The target is a Nudix hydrolase domain-containing protein from the Parcubacteria group.

Target sequence: MKIRVRAVIVVNGLILLIHRIKEGLEYWVFPGGGVEESDRSPEQALERECLEEIGVVVRVDNVFADEIKEDVAERELFYRCEILSGEVGTGKGPEFQPGSNYKGTYDFQWIPVAELGRYDAKPETIKNKVIEEVT

Starting nanobody, numbered sequentially along the chain: DVQLVESGGGLVQAGGSLGLSCAASGTISGILSVGWYRQAPGKQREMVATSFNAGITNYADSAKGRFTISRDNAKNTVYLQMNSLKPEDTAVYYCNYFILRPGGRAKLYWGQGTQVTVSS

Here is the predicted structure of the unmutated complex.
Amino acid sequence: MKIRVRAVIVVNGLILLIHRIKEGLEYWVFPGGGVEESDRSPEQALERECLEEIGVVVRVDNVFADEIKEDVAERELFYRCEILSGEVGTGKGPEFQPGSNYKGTYDFQWIPVAELGRYDAKPETIKNKVIEEVT
Amino acid sequence: DVQLVESGGGLVQAGGSLGLSCAASGTISGILSVGWYRQAPGKQREMVATSFNAGITNYADSAKGRFTISRDNAKNTVYLQMNSLKPEDTAVYYCNYFILRPGGRAKLYWGQGTQVTVSS
């Protein structure tokens, strides 16, 4: 089963998302990536992804959502995370898409959870869960 | 760099009030948000109140209706007014500032904490 891990990082009511522009579409996604063979667990994979992409050491807390797509043997795990140290924006950041106008801040944006309903954040089910459950 | 100093903690009887303040000094290029958190012995630190752009505030359920966060941007100071205090509000209270840094970076700064003790 292919496993992907995603971070739900909230600081003072602001959630960290990645802003994407692809083929004229604008949307926001959660930081994270695939679990690799060298990772000891999904939690360690997410710790690695946060340090590499964002530049922060996190504590991986509880599972926020667990989406299993049995038909395609795929699982996407969302974890609440707390930043322990580091400075957001000092990692490698996500890769730029061709034709994008990213500003070199690693495509990260801090969005108020109270305003998240106005953003095309993906997946929509997880966006809605954040709006309902995270303050 | 940035330094935060909390003040206003102390001992108060149940039903009483305290006002906390948190002054920020140093090089401050922009404030994304501010918050008040607390940690009781043996528990994890928990959110009490947060503020983004002065107009968006959030409160823990335990604080709603009793606590008020406010800001004085001219003084780089955030406040927490705590009314109708209960013994279960006893904790070390921490402020934080989430501050924009050069190059589109951002960093979370924490204060040292101030003790609030509510006697029954």
């Amino acid at each position: 089963m292919k496993i992907r891990v995603r971070a739900v990082i909230v600081v003072n009511g602001l959630i960290l998302l990645i802003h994407r522009i692809k083929e004229g579409l604008e949307y926001w996604v959660f930081p994270g990536g695939g679990v690799e063979e060298s990772d000891r667990s999904p939690e360690q994979a997410l710790e690695r992804e946060c340090l590499e992409e964002i530049g922060v050491v996190v504590r991986v807390d509880n599972v926020f959502a667990d989406e299993i797509k049995e038909d395609v043997a795929e699982r996407e795990l969302f974890y609440r995370c707390e930043i322990l140290s580091g400075e957001v924006g000092t990692g490698k950041g996500p890769e730029f898409q061709p034709g994008s106008n990213y500003k070199g801040t690693y495509d990260f944006q801090w969005i108020p959870v109270a305003e998240l309903g106005r953003y095309d954040a993906k997946p929509e089910t997880i966006k809605n869960k954040v709006i309902e459950e995270v303050t | 760099d940035v330094q935060l100093v909390e003040s206003g903690g102390g001992l108060v009887q149940a039903g009483g009030s305290l006002g906390l303040s948190c002054a920020a000094s140093g090089t401050i290029s922009g404030i994304l948000s501010v918050g008040w958190y607390r940690q009781a012995p043996g528990k994890q630190r928990e959110m009490v109140a947060t503020s983004f752009n002065a107009g968006i505030t959030n409160y823990a359920d335990s604080a709603k209706g009793r606590f008020t966060i406010s800001r004085d941007n001219a003084k780089n100071t955030v406040y927490l007014q705590m009314n109708s205090l209960k013994p279960e509000d006893t904790a070390v209270y921490y402020c934080n500032y989430f501050i924009l840094r050069p190059g589109g970076r951002a960093k979370l700064y924490w204060g040292q904490g101030t003790q609030v003790t509510v006697s029954s």

All structures and binding outcomes described here were predicted by computation, and none was measured.

Round 1 introduced S33A in the binder's CDR1. With S33A in place, predicted binding fell sharply. In the parent, which was still the starting design, S33 lay against the target's loop residue N12 and formed a hydrogen bond with it. Alanine keeps the small size of serine but lacks its hydroxyl, and the variant could not be placed reliably on the target. The hydroxyl was therefore probably important, although without a trustworthy complex this remained an inference. S33 was kept.

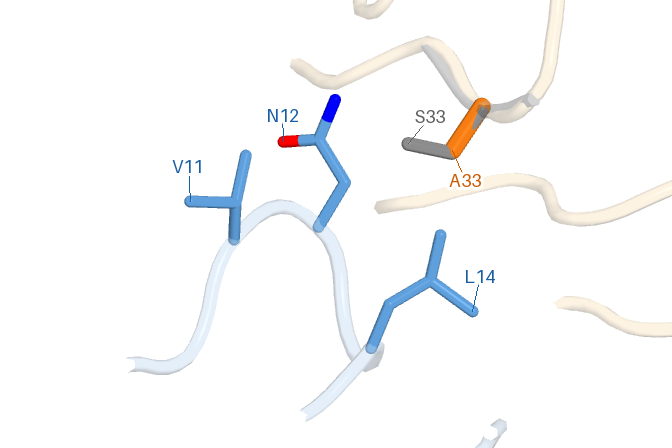
S33A is shown near target residues V11, N12 and L14, with the old side chain in gray, the new one in orange and the target's residues in blue. Here and below, any dashes link polar atoms that lie close in one sampled model; the description keeps to bonds found in a majority of the models.

Round 2 tested G35A, also in CDR1. The mutation greatly weakened predicted binding to the target. The binder's G35 had only grazed the target's N12, yet adding a methyl group left no dependable model of the complex. So faint a contact did not explain the loss by itself. Glycine can matter for the room it leaves or for the backbone shapes it permits, and either might have applied here. The mutation was dropped.

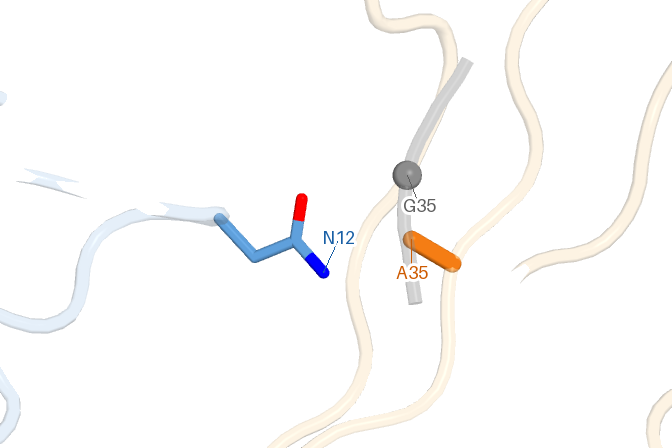
G35A is shown beside target residue N12.

Round 3 made the CDR2 mutation F52D. Compared with the parent, the F52D variant was predicted to be the stronger binder. The phenylalanine had rested on the target's L14 and P112. Aspartate kept the contact with L14 and gave up P112, while the binder's I56 gained contacts with the target's P112 and A114.

No salt bridge appeared, so there was no sign that the new charge was responsible. The shorter side chain may have let CDR2 settle differently, bringing the nonpolar isoleucine onto a nonpolar patch. The F52D variant became the parent.

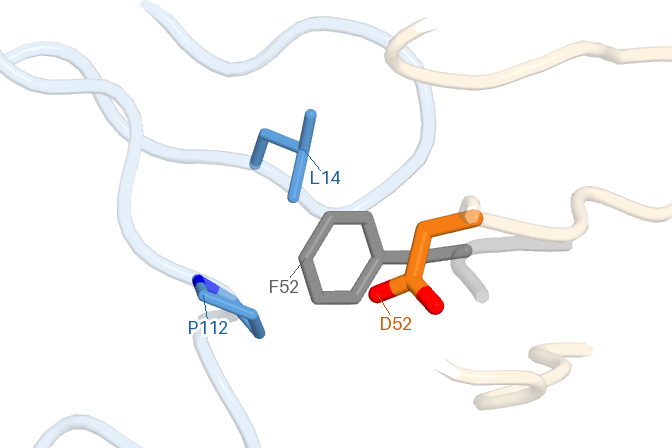
F52D is shown with target residues L14 and P112.

Round 4 placed L108M in CDR3. Due to L108M, the modelled interaction was severely undermined. The binder's L108 had sat against V11, a hydrophobic strand residue of the target, and with methionine no credible bound arrangement emerged. Both side chains are nonpolar, but leucine is branched and compact, whereas methionine is longer and more flexible. The result suggested that shape mattered here as well as hydrophobicity. L108 was retained.

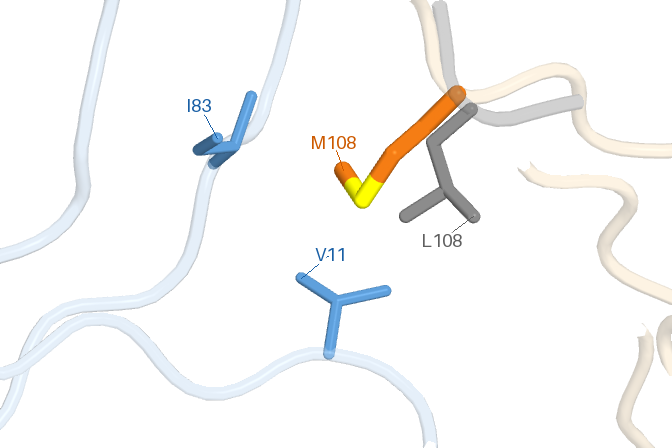
L108M is shown with target residues V11 and I83.

Round 5 returned to CDR1 with S33V. For the S33V variant, predicted binding to the target deteriorated greatly. In the current parent, S33 hydrogen-bonded to the target's N12 and touched both N12 and L14. Valine might in principle suit a neighboring leucine, but its side chain cannot form a hydrogen bond, and the variant had no reliable position on the target. As with alanine, loss of the hydroxyl was a plausible cause, perhaps compounded by the branched shape. The parent was unchanged.

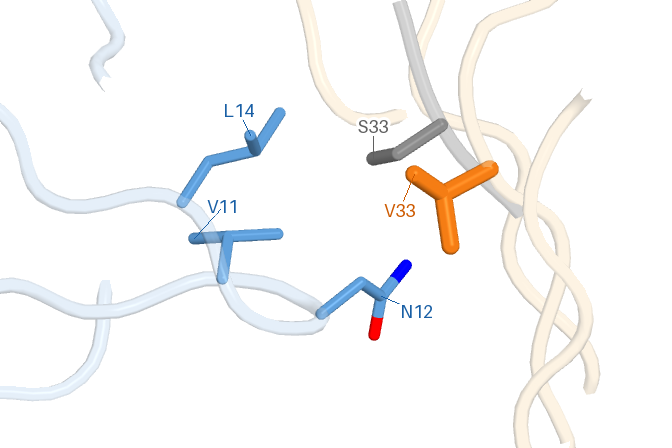
S33V is shown among target residues V11, N12 and L14.

Round 6 tried N53Y in CDR2. With N53Y in place, predicted binding rose. The binder's N53 had made no consistent contact with the target. Tyrosine reached L14 and P112 on the target and also formed a hydrogen bond to the backbone of its W110. An aromatic ring offers a broad, flat face that suits leucine and proline side chains, so an idle position had become part of the interface. This round alone could not separate the contribution of the ring from that of the hydrogen bond. N53Y was carried forward alongside F52D.

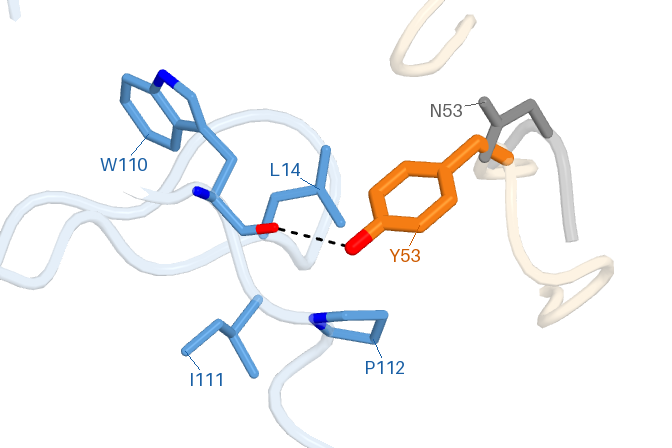
N53Y is shown with target residues L14, W110, I111 and P112.

Round 7 examined F98L in CDR3. This mutation strengthened predicted binding to the target. Phenylalanine had nestled against the target's V11 and W110, and leucine preserved both contacts. In addition, the binder's A106 now met W110. A reasonable reading was that the smaller side chain still covered the hydrophobic patch while allowing another part of CDR3 to approach the tryptophan. The benefit of a mutation can thus appear at a residue other than the one changed. The parent now carried F52D+N53Y+F98L.

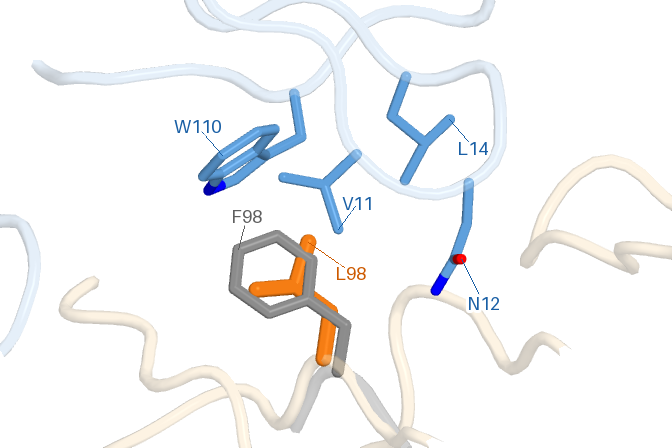
F98L is shown with target residues V11, N12, L14 and W110.

Round 8 tested Y53F, which removed the tyrosine hydroxyl in CDR2. Relative to the parent, the Y53F variant was predicted to be about an equally good binder. Phenylalanine stayed in contact with the target's L14 and P112, but the hydrogen bond to the target's W110 backbone disappeared. This comparison implied that the ring had supplied most of the gain from N53Y. A hydrogen bond may add little when its partners could otherwise bond to water. With no clear advantage for phenylalanine, Y53 stayed.

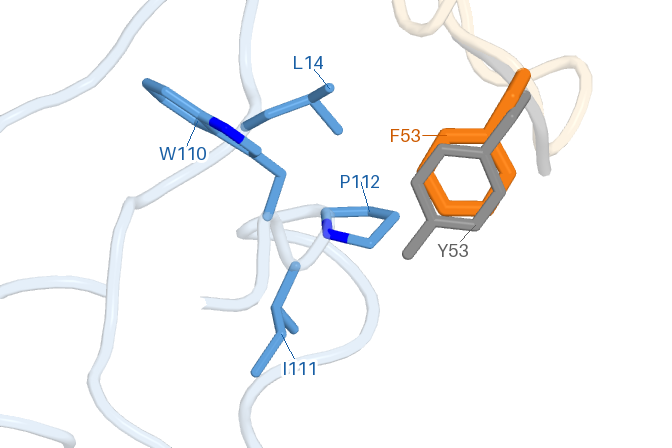
Y53F is shown with target residues L14, W110, I111 and P112.

Round 9 made the CDR3 mutation N96Q. Due to N96Q, the predicted interaction was undermined. The binder's N96 had hydrogen-bonded to the target's N12, and glutamine still did so. The binder's L108 even gained a contact with the target's I83, so the contacts did not account for the decline. Glutamine carries the same amide on a chain that is longer by a methylene, and it may have reached N12 with poorer geometry or at a greater cost in flexibility. N96 was kept.

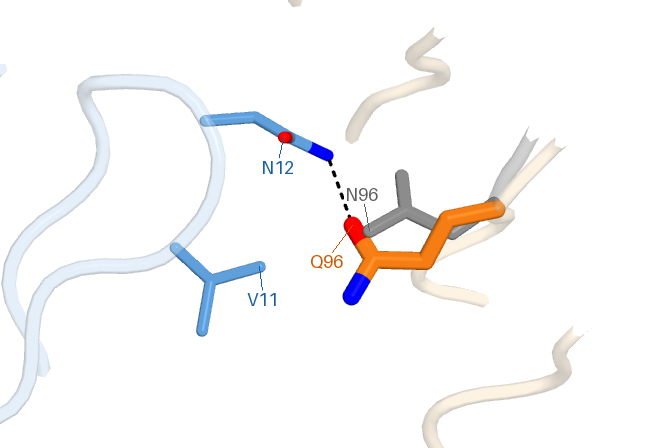
N96Q is shown with target residues V11 and N12.

Round 10 put S33M into CDR1. For the S33M variant, computed binding to the target deteriorated sharply. Serine had provided its hydrogen bond to the target's N12 and close contact with N12 and L14, whereas methionine yielded no convincing complex. A flexible nonpolar chain thus did no more to replace serine than the compact alanine and valine had. All of them lacked the hydroxyl, and methionine probably demanded more space as well. The mutation was discarded.

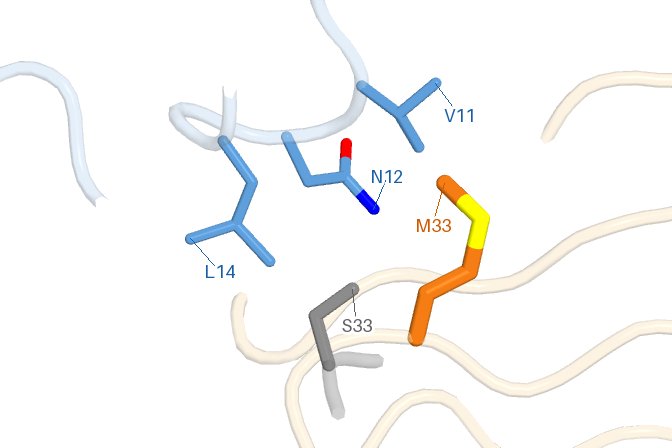
S33M is shown near target residues V11, N12 and L14.

Round 11 revisited CDR2 with D52S. With D52S in place, predicted binding stayed roughly level. Serine touched the target's L14 just as aspartate had. Since a small neutral residue served about as well as the acidic one, the negative charge appeared unnecessary, which agreed with the absence of a salt bridge in round 3. The parent kept D52.

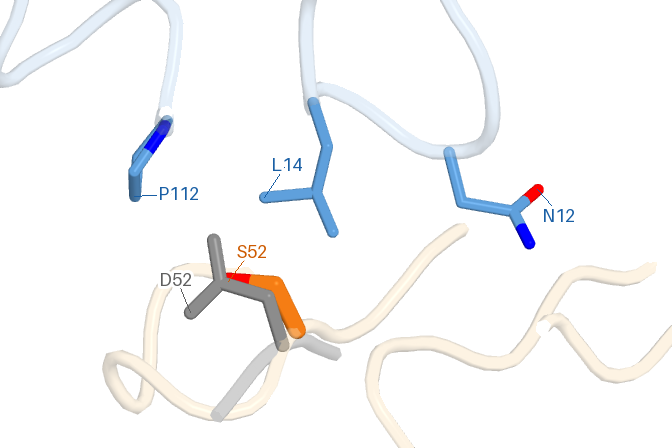
D52S is shown with target residues N12, L14 and P112.

Round 12 tried D52Y at the same position. The mutation left predicted binding to the target essentially unchanged. Where aspartate had touched only the target's L14, tyrosine reached both L14 and P112. At the same time, the binder's Y53 lost its contact with L14 and its hydrogen bond to the W110 backbone, and the binder's I56 lost P112.

The new ring seemed to take over surface that its neighbors had already covered, so that gains and losses roughly cancelled. This also showed that position 52 could tolerate bulk, at least in this parent, and that the benefit of F52D was no general rule against aromatic residues there. D52 remained.

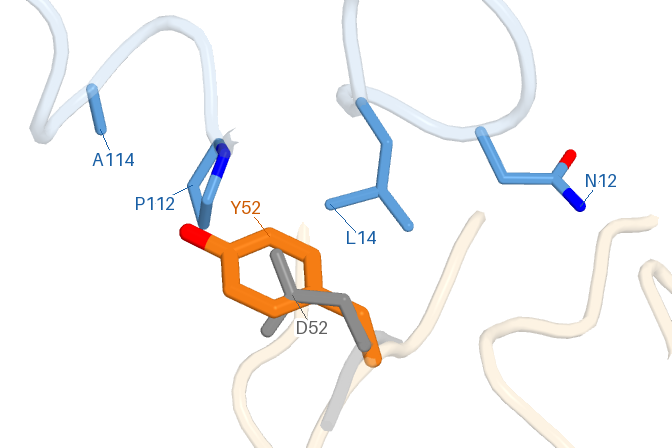
D52Y is shown with target residues N12, L14, P112 and A114.

Round 13 introduced S33R in CDR1. Against the parent, the S33R variant was predicted to be by far the weaker binder. The serine's hydrogen bond to the target's N12 and its fit against N12 and L14 gave way to a complex that could not be modelled with any certainty. Arginine can donate hydrogen bonds, but it is long and charged. Taken with the other substitutions here, this suggested that the site needed a hydrogen-bonding group on a very short side chain. S33 was again retained.

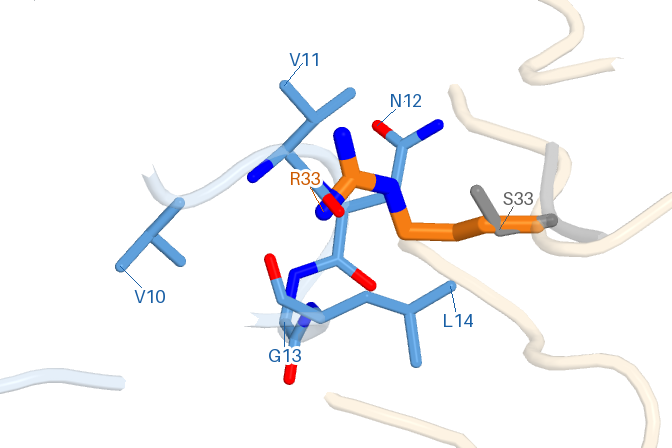
The S33R variant is laid onto the earlier design's pose, with target residues V10, V11, N12, G13 and L14 drawn.

Round 14 tested R101H in CDR3. Under R101H, the predicted interaction was largely undisturbed. The binder's R101 had lain along the target's loop residue E87 and formed a salt bridge with it. Histidine maintained the contact and made a hydrogen bond instead. A polar partner for the glutamate therefore seemed sufficient, perhaps because the binder's nearby R105 also offered positive charge. The parent kept R101.

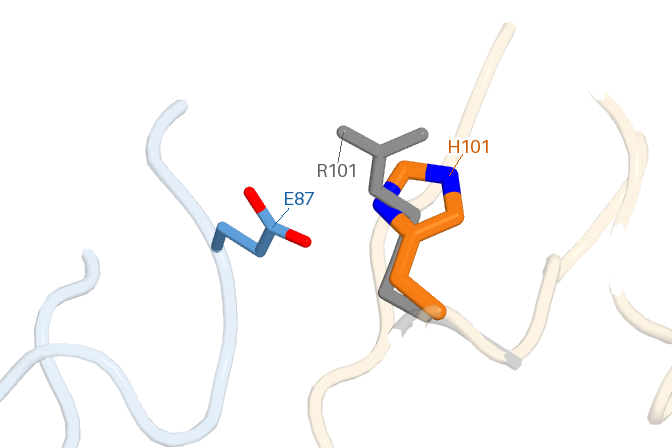
R101H is shown with target residue E87.

Round 15 placed G35N in CDR1. For the G35N variant, predicted binding to the target deteriorated severely. Glycine had made only marginal contact with the target's N12. An asparagine could in principle hydrogen-bond to that residue, but no trustworthy bound structure was obtained. Both a small nonpolar side chain and a polar one had now fared badly here, which pointed to a need for empty space or for glycine's backbone freedom. G35 stayed.

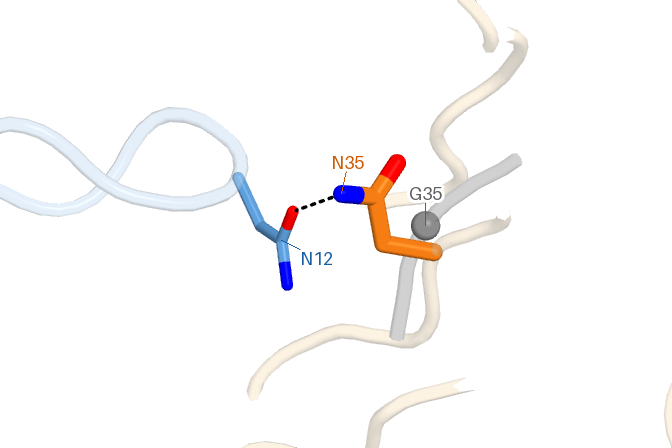
G35N is shown beside target residue N12.

The best design overall was the F52D+N53Y+F98L variant from round 7. It was predicted to bind far better than the starting nanobody, and its interface was modelled with confidence.

Final sequence: DVQLVESGGGLVQAGGSLGLSCAASGTISGILSVGWYRQAPGKQREMVATSDYAGITNYADSAKGRFTISRDNAKNTVYLQMNSLKPEDTAVYYCNYLILRPGGRAKLYWGQGTQVTVSS

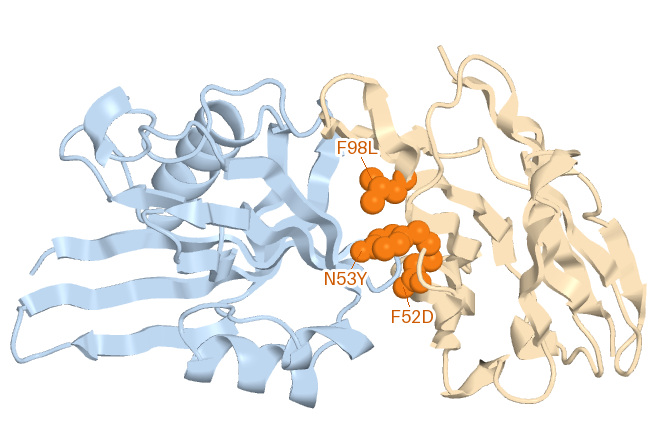
The whole final complex is shown with the target in pale blue, the binder in pale orange and the side chains that differ from the start as orange spheres.

For this target, the predictions favored a closely fitted polar setting around its N12. The binder's S33, Y37 and N96 hydrogen-bonded to that residue, with T50 alongside and G35 close by. The preferred choices were serine at 33, glycine at 35 and asparagine at 96. The changes to avoid were removing the hydroxyl or adding bulk at 33, adding a side chain at 35 and lengthening the amide at 96.

On the target's hydrophobic surface, the predictions favored well-matched shapes. Leucine was preferred to phenylalanine at binder position 98, against V11 and W110, and strongly preferred to methionine at 108, against V11. The binder's L32 and A106 also touched W110. The target's L14 and P112 suited an aromatic ring at binder position 53, with or without a hydroxyl, while the binder's I56 covered P112, A114 and E115. Position 52 accepted aspartate, serine or tyrosine, although a ring there appeared to compete with its neighbors.

Along the target's loop from E87 to T90, the favored design kept the binder's R105 in contact and a backbone hydrogen bond between the binder's A106 and the target's V88, though neither position was varied. Facing E87, binder position 101 was predicted to do about equally well with arginine or histidine.